A phenylalanine, presented on a loop near an arginine and a tyrosine-bearing helix, marked the binding site on the target, a DUF4180 domain-containing protein from Campylobacterales. The starting design was a 68-residue minibinder with two helices joined by a loop. All structures and changes in binding described here were computed, not measured.

Target sequence: MKELSATDLKFAFEQDIRMALYTLDRYNIEANLALVACDDYDIDKAHLMESVRQSDVIKKVNDHYIAVLFTFVDHIGAGRALEKLVNLYEEFHLKGSLIILKKGETVEEVCDRLLKANHIIHQDPNTKIFNEFEYASTL

Starting binder: NKELEILAAKLKIAIEEYEIGMEAKTGPKAALFAERNPPALIKKLKKALKQVKKDYKELKRAMKKANQ

Computed backbone of the complex, before any changes:
Amino acid sequence: MKELSATDLKFAFEQDIRMALYTLDRYNIEANLALVACDDYDIDKAHLMESVRQSDVIKKVNDHYIAVLFTFVDHIGAGRALEKLVNLYEEFHLKGSLIILKKGETVEEVCDRLLKANHIIHQDPNTKIFNEFEYASTL
Amino acid sequence: NKELEILAAKLKIAIEEYEIGMEAKTGPKAALFAERNPPALIKKLKKALKQVKKDYKELKRAMKKANQ
């Protein structure tokens, strides 16, 4: 697993996460944040942009991580979008982590939950996608 | 106020993308509609856009009254 810090995530996404949390809190519009990892290769954001909508936010966090904020879509739709992203480039052995933003969270809490999800998916070589909602539902 | 303008613009784009996907019957957009864009979600987004625009107008009115 390649290194990723909360500082890296905040540098790339802090304002986008703040807007998404505000929108969730005030207007009940769900937002889902995903992390796409490629441990073996330098990820090219341009390839992934064809798999996201104009309303989504996609940003390279570092050489091995791209984050995607899926806005204006429910959790099921976000999960399927992440699955398509991960499976589109099977030769890169991508792993994906997905969290749903929660009312009252801080940016730091969101980043910490995403880092935990990324760690969990790297513990299981047989699973390419960790979906926090499905994980929490089985506990 | 500027955040509300940005949010309204983003909502309009998202609604337009979803409506195009709803009208498609075959191809990549139809598959995406079946997975992402149920009619209930589009209705929720339209309601949210209406509320965002209303909140923006109310904010502008309150700022003008405070300056009187």

Initially, binder residues L7, K10, L11, A14, Y18 and L45 surrounded that phenylalanine, target F72. The binder's loop lay against target R53, and its second helix ran past target Y27 and I29. Each mutant carried one or more swaps in the binder and was compared with the template, the best design up to that point.

## Mutant 1: E17D, Y18I, A34V

The model indicated essentially unaltered binding for E17D, Y18I and A34V together. In the first helix, D17 gave up the hydrogen bond to target S55 and I18 lost hold of target F72, although both still met target R53. Loop position 34 made no steady contact either way. The contacts did not explain why these losses were tolerated.

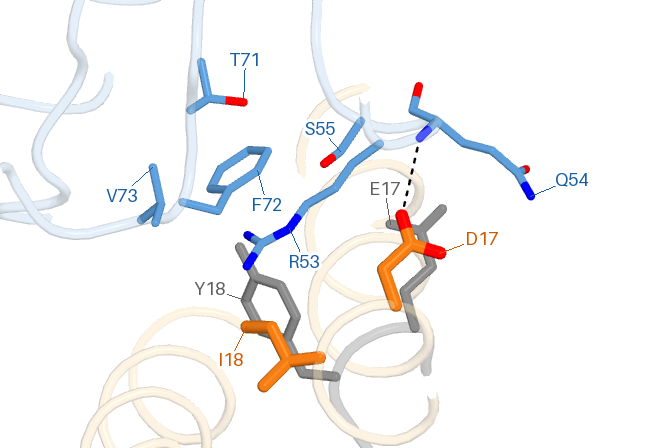
E17D and Y18I near target R53, S55 and F72, with old side chains in gray, new ones in orange and target residues in blue. Dashes in these pictures mark polar contacts in a single prediction; the discussion ignores those that don't recur across predictions.

## Mutant 2: Y18F

The binder bearing Y18F was predicted to perform like the template. Removing the hydroxyl ended both the hydrogen bond to the backbone of target F72 and the packing there, leaving the ring against target R53. The hydroxyl appeared dispensable in this arrangement.

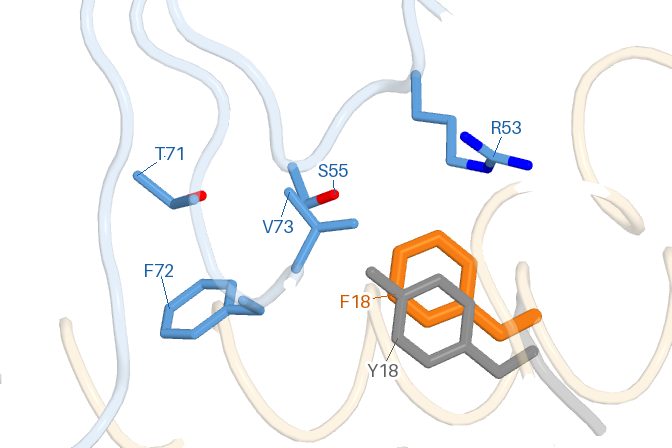
Y18F near target R53 and F72.

## Mutant 3: L4I

Compared with the template, L4I produced equivalent predicted binding. Near the start of the first helix, leucine had only grazed target Y22 and Y27, and isoleucine grazed Y22 alone, so little was probably at stake.

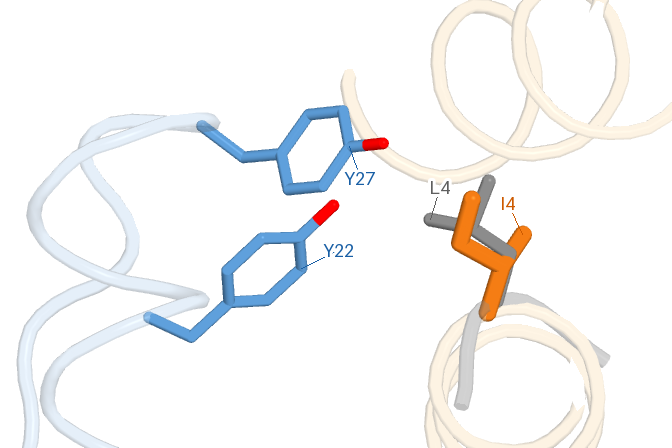
L4I beside target Y22 and Y27.

## Mutant 4: I13H, N37Q, P38N

The combination of I13H, N37Q and P38N had no appreciable effect on modelled binding. H13 replaced packing against target Q54 with a hydrogen bond. In the loop, N38 bonded to target D74, while Q37 lost the bond to target R53. Binder E17 also lost its hydrogen bonds, and the gains and losses may have cancelled.

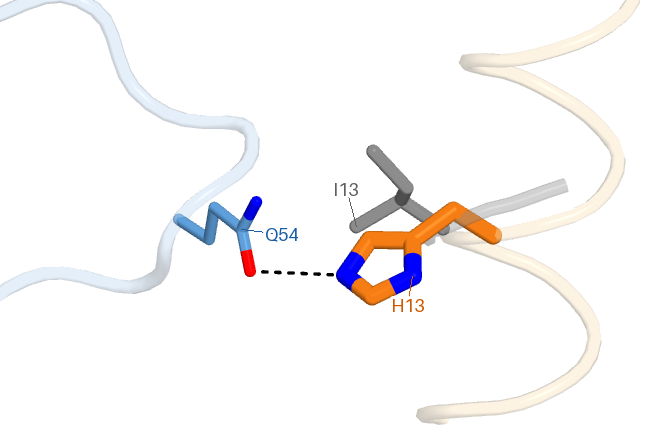
I13H beside target Q54.

## Mutant 5: Y18F, L32E, L41A

Together, Y18F, L32E and L41A pushed predicted binding neither up nor down. F18 made no steady contact, E32 only brushed target R53 and K84, and the shorter A41 no longer reached target V73. Why the thinner interface cost nothing was unclear.

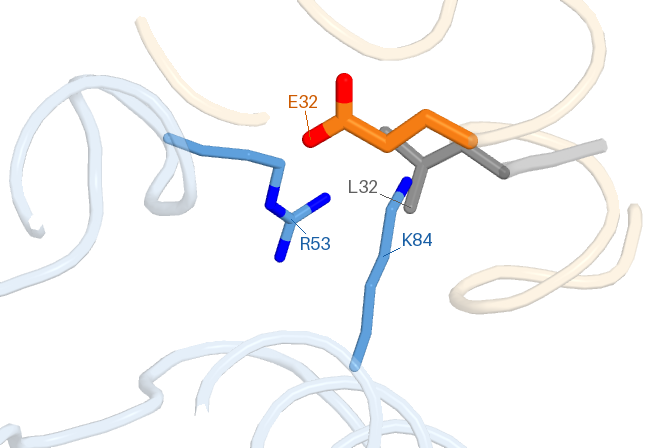
L32E near target R53 and K84.

## Mutant 6: I13E

For the binder carrying I13E, computed association was on par with the template. Glutamate abandoned the packing against target Q54, and binder E17 lost its hydrogen bond to target S55, suggesting that this part of the interface contributed little.

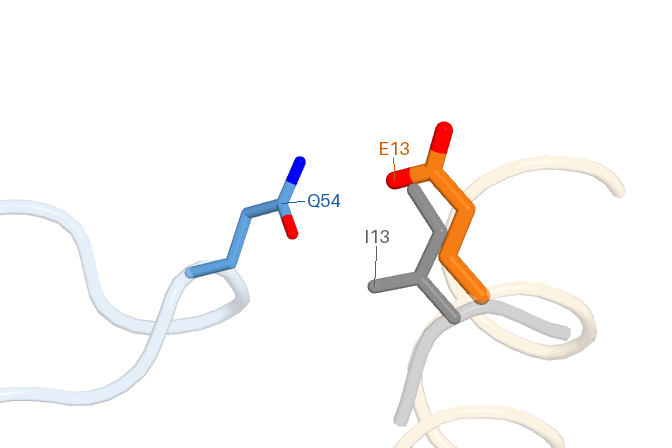
I13E beside target Q54.

## Mutant 7: L45I

The model returned unaltered binding for L45I. Both isomers rested against target F72 from the second helix, and binder L41 now joined them. Either hydrophobic shape apparently suited the ring.

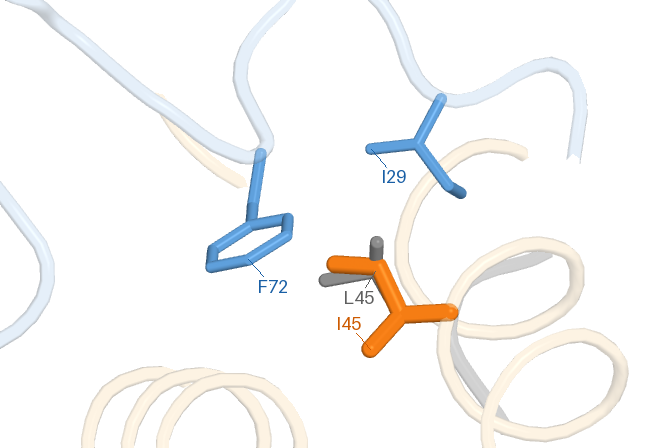
L45I near target I29 and F72.

## Mutant 8: K44R

The binder bearing K44R matched the template in the predictions. Arginine, another long, positively charged donor, preserved lysine's hydrogen bond to the backbone of target N28. No swap had yet been carried forward, and the starting design remained the template.

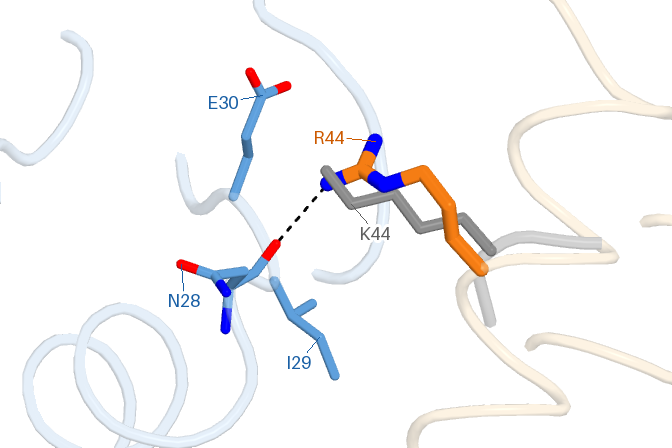
K44R near target N28, I29 and E30.

## Mutant 9: K25M

K25M produced tighter predicted binding than the template and was carried forward. The first-helix lysine had made no steady contact, and methionine only skimmed target R53 and F72, but the whole binder shifted. Binder L11 gained target Y22 and Y27, and binder I13 gained target M19, while binder E3 and L7 lost contacts with that target helix. The benefit probably came from this repositioning, perhaps eased by removing a positive charge near target R53.

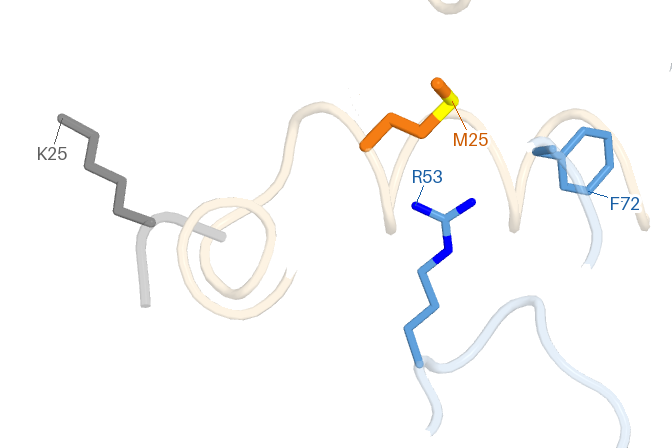
K25M near target R53 and F72, with the old binder laid onto the new pose.

## Mutant 10: R36P, K44R, L45I

The combination of R36P, K44R and L45I was predicted to be strongly unfavorable, and the binder could not be placed reliably. In the template, R36 had formed a salt bridge with target D56 and lain against target R53, F70, V73 and A81. Proline, which removes that reach and restricts the backbone, was the likeliest cause. However, the other swaps had been tolerated singly only before the binder shifted.

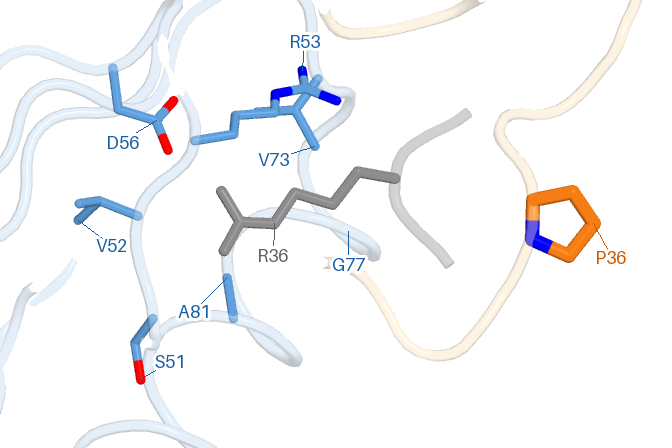
R36P near target R53, D56, V73 and A81, with the mutant laid onto the earlier design's pose.

## Mutant 11: L32E

L32E pushed predicted binding downward. Leucine had scarcely reached target K84, whereas glutamate packed against it and formed a salt bridge. Yet the binder moved again, and its L11 and I13 lost the contacts gained with K25M. The new ion pair may have come at the expense of better packing elsewhere.

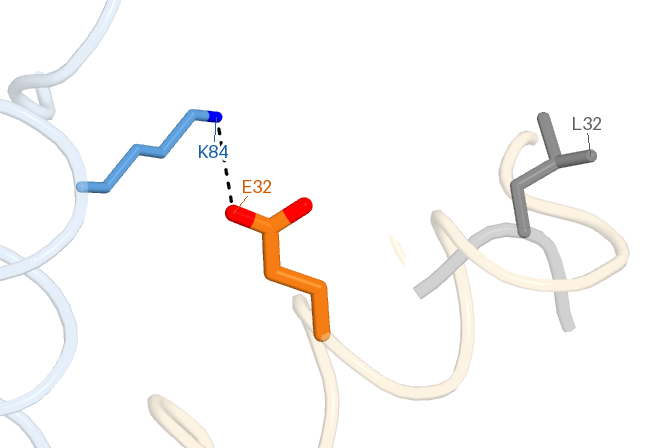
L32E beside target K84, with the old binder laid onto the new pose.

## Mutant 12: R36Q

With R36Q, computed association was favored over the template, and the swap was kept. Glutamine surrendered the salt bridge to target D56 but still lay against target R53, V73 and A81, without placing a like charge beside R53. Binder K10 also gained target M19, and binder Y18 formed a hydrogen bond to target T23. Relief of repulsion and these adjustments could each have contributed.

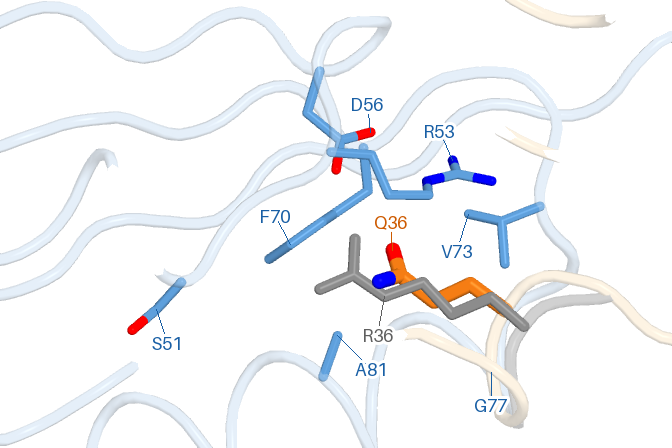
R36Q among target R53, D56, V73 and A81.

## Mutant 13: Y18F

The model indicated improved binding for Y18F, which entered the template. Tyrosine had by now come to lie against target T23, Y27 and F72. Phenylalanine lost the hydrogen bond to T23 but kept that packing and added target I29, while binder L11 regained target Y27. The same swap had been neutral in mutant 2, so its value seemed to depend on the ring's more hydrophobic surroundings after the shift.

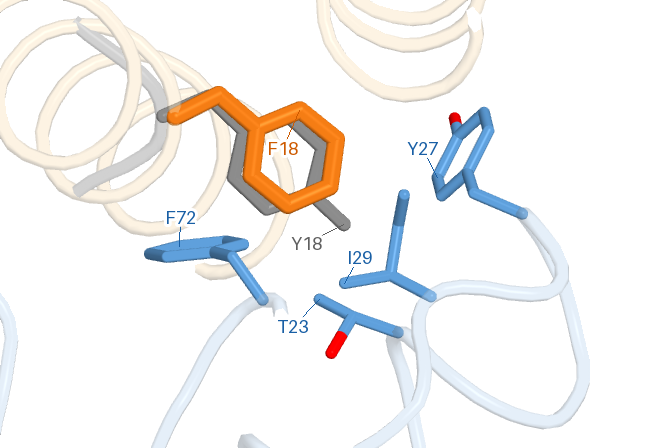
Y18F among target T23, Y27, I29 and F72.

## Mutant 14: K10E

The binder bearing K10E was predicted to underperform the template by a wide margin. Lysine had lain against target Y22, whereas glutamate merely brushed target M19, and neighboring binder L11 lost target Y27. Lysine's long methylene chain and positive charge plausibly suited an aromatic partner better than a shorter, acidic side chain did.

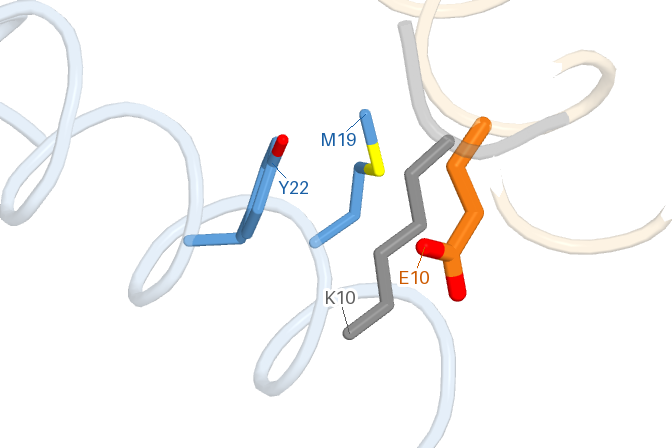
K10E near target M19 and Y22.

## Mutant 15: Q36R

The reversion Q36R produced predicted binding equivalent to the template's, so glutamine stayed. Arginine restored both the salt bridge to target D56 and the like charge near target R53. The advantage of glutamine in mutant 12 therefore seemed dependent on context, and repulsion alone could not account for it.

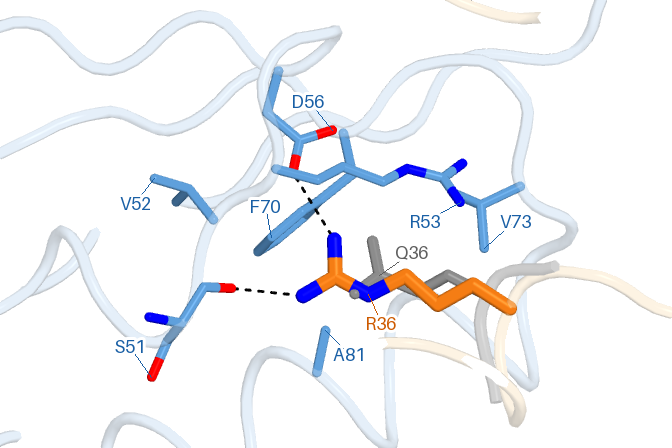
Q36R among target S51, R53, D56 and F70.

## Mutant 16: L59T

L59T was unfavorable for modelled binding. Neither side chain at this second-helix position made steady contact with the target, but binder F33 lost its packing against target S51 and V52 amid other rearrangements. Threonine is more polar and less suited to helices than leucine, so it may have acted indirectly through the binder's fold.

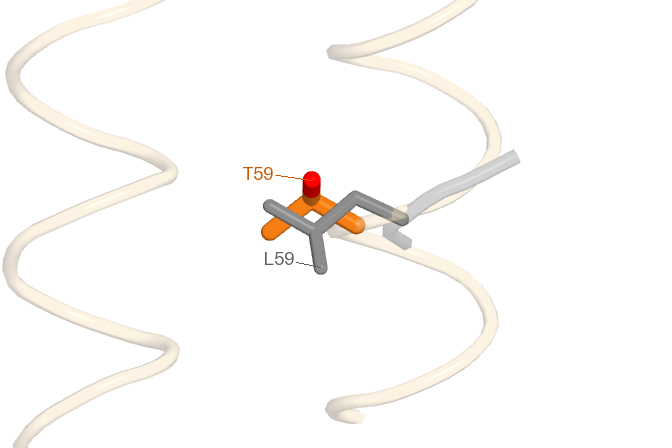
L59T, with no target residue close enough to be drawn.

## Mutant 17: I13K, E17L, L32D

Together, I13K, E17L and L32D pushed predicted binding upward, and all were retained. K13 preserved the packing against target M19, and L17 settled onto that methionine where glutamate had only grazed it. In the loop, D32 lost the backbone hydrogen bond to target K84. Better hydrophobic cover of M19 was a plausible explanation, although no swap was isolated.

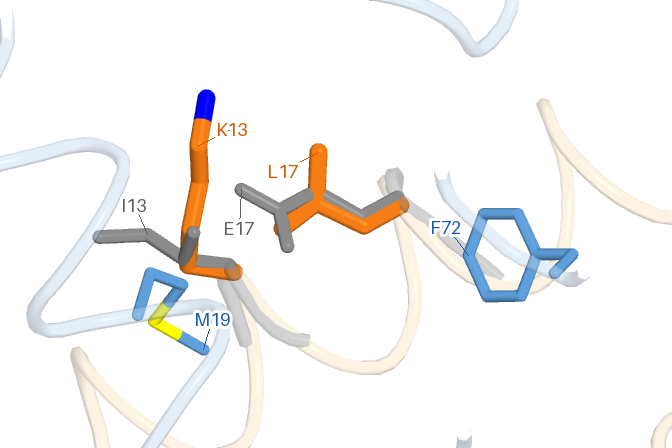
E17L and I13K near target M19 and F72.

## Mutant 18: A14Y, K44P, A48P

For the binder carrying A14Y, K44P and A48P, computed association was strongly disfavored relative to the template, and no dependable placement emerged. K44 and A48 had met target N28 and I29, respectively, and prolines there probably disrupted the second helix. Tyrosine may also have crowded target M19 and T23. These effects could not be separated.

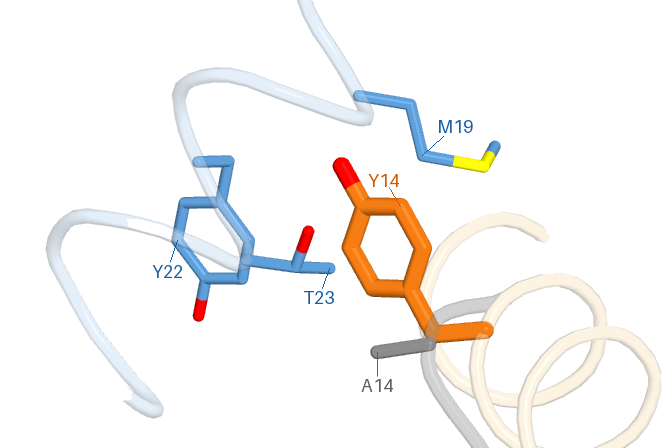
A14Y near target M19, Y22 and T23.

## Mutant 19: A48I

The model indicated greatly impaired binding for A48I. Isoleucine kept alanine's contact with target I29 and added target Y27, but binder Q51, K44 and K10 lost packing against target Y27, N28 and M19, respectively. The larger, branched side chain may have wedged apart closely fitted surfaces.

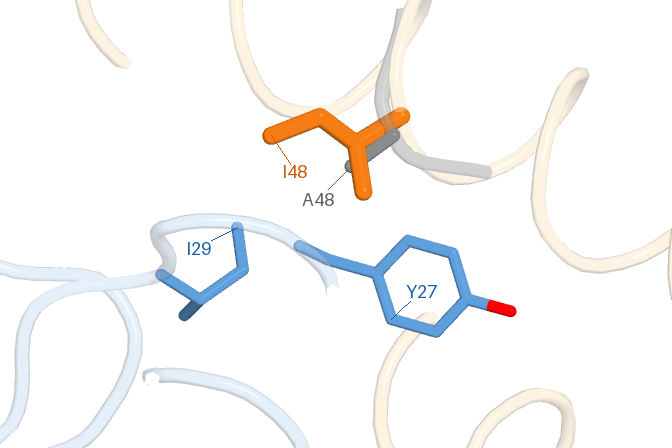
A48I beside target Y27 and I29.

## The final design and the target's preferences

The best design was mutant 17, which was predicted to bind far better than the start. It carried I13K, E17L, Y18F, K25M, L32D and R36Q.

Final binder: NKELEILAAKLKKAIELFEIGMEAMTGPKAADFAEQNPPALIKKLKKALKQVKKDYKELKRAMKKANQ

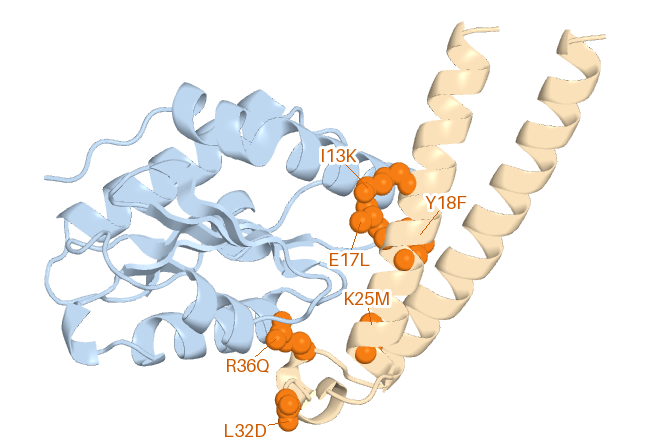
The whole final complex, with the target in pale blue, the binder in pale orange and side chains that differ from the start as orange spheres.

The predictions favored a first helix that laid nonpolar surface along target M19, Y22, T23 and Y27. In the confidently modelled final interface, this came from leucines at binder positions 11 and 17, lysines at 10 and 13, and a phenylalanine at 18 that also reached target I29 and F72. Methionine at binder position 25 appeared to promote this arrangement despite little direct contact.

In the binder's loop, F33, Q36 and N37 gathered around target R53, with glutamine at 36 doing as well as arginine or better. On the second helix, the favored design had aliphatic side chains at 41 and 45 for target V73 and F72, a hydrogen-bond donor at 44 for the backbone of target N28, and a small alanine at 48 against target I29. Binder Q51, V52 and D55 engaged target Y27.

The predictions disfavored glutamate at binder position 10, bulk at 48, threonine at 59, and combinations placing proline at 36 or in the second helix. Glutamate at 32 was unfavorable once the binder had shifted, although aspartate there belonged to the best design. Overall, they favored preserving the fit across both helices over adding an isolated contact.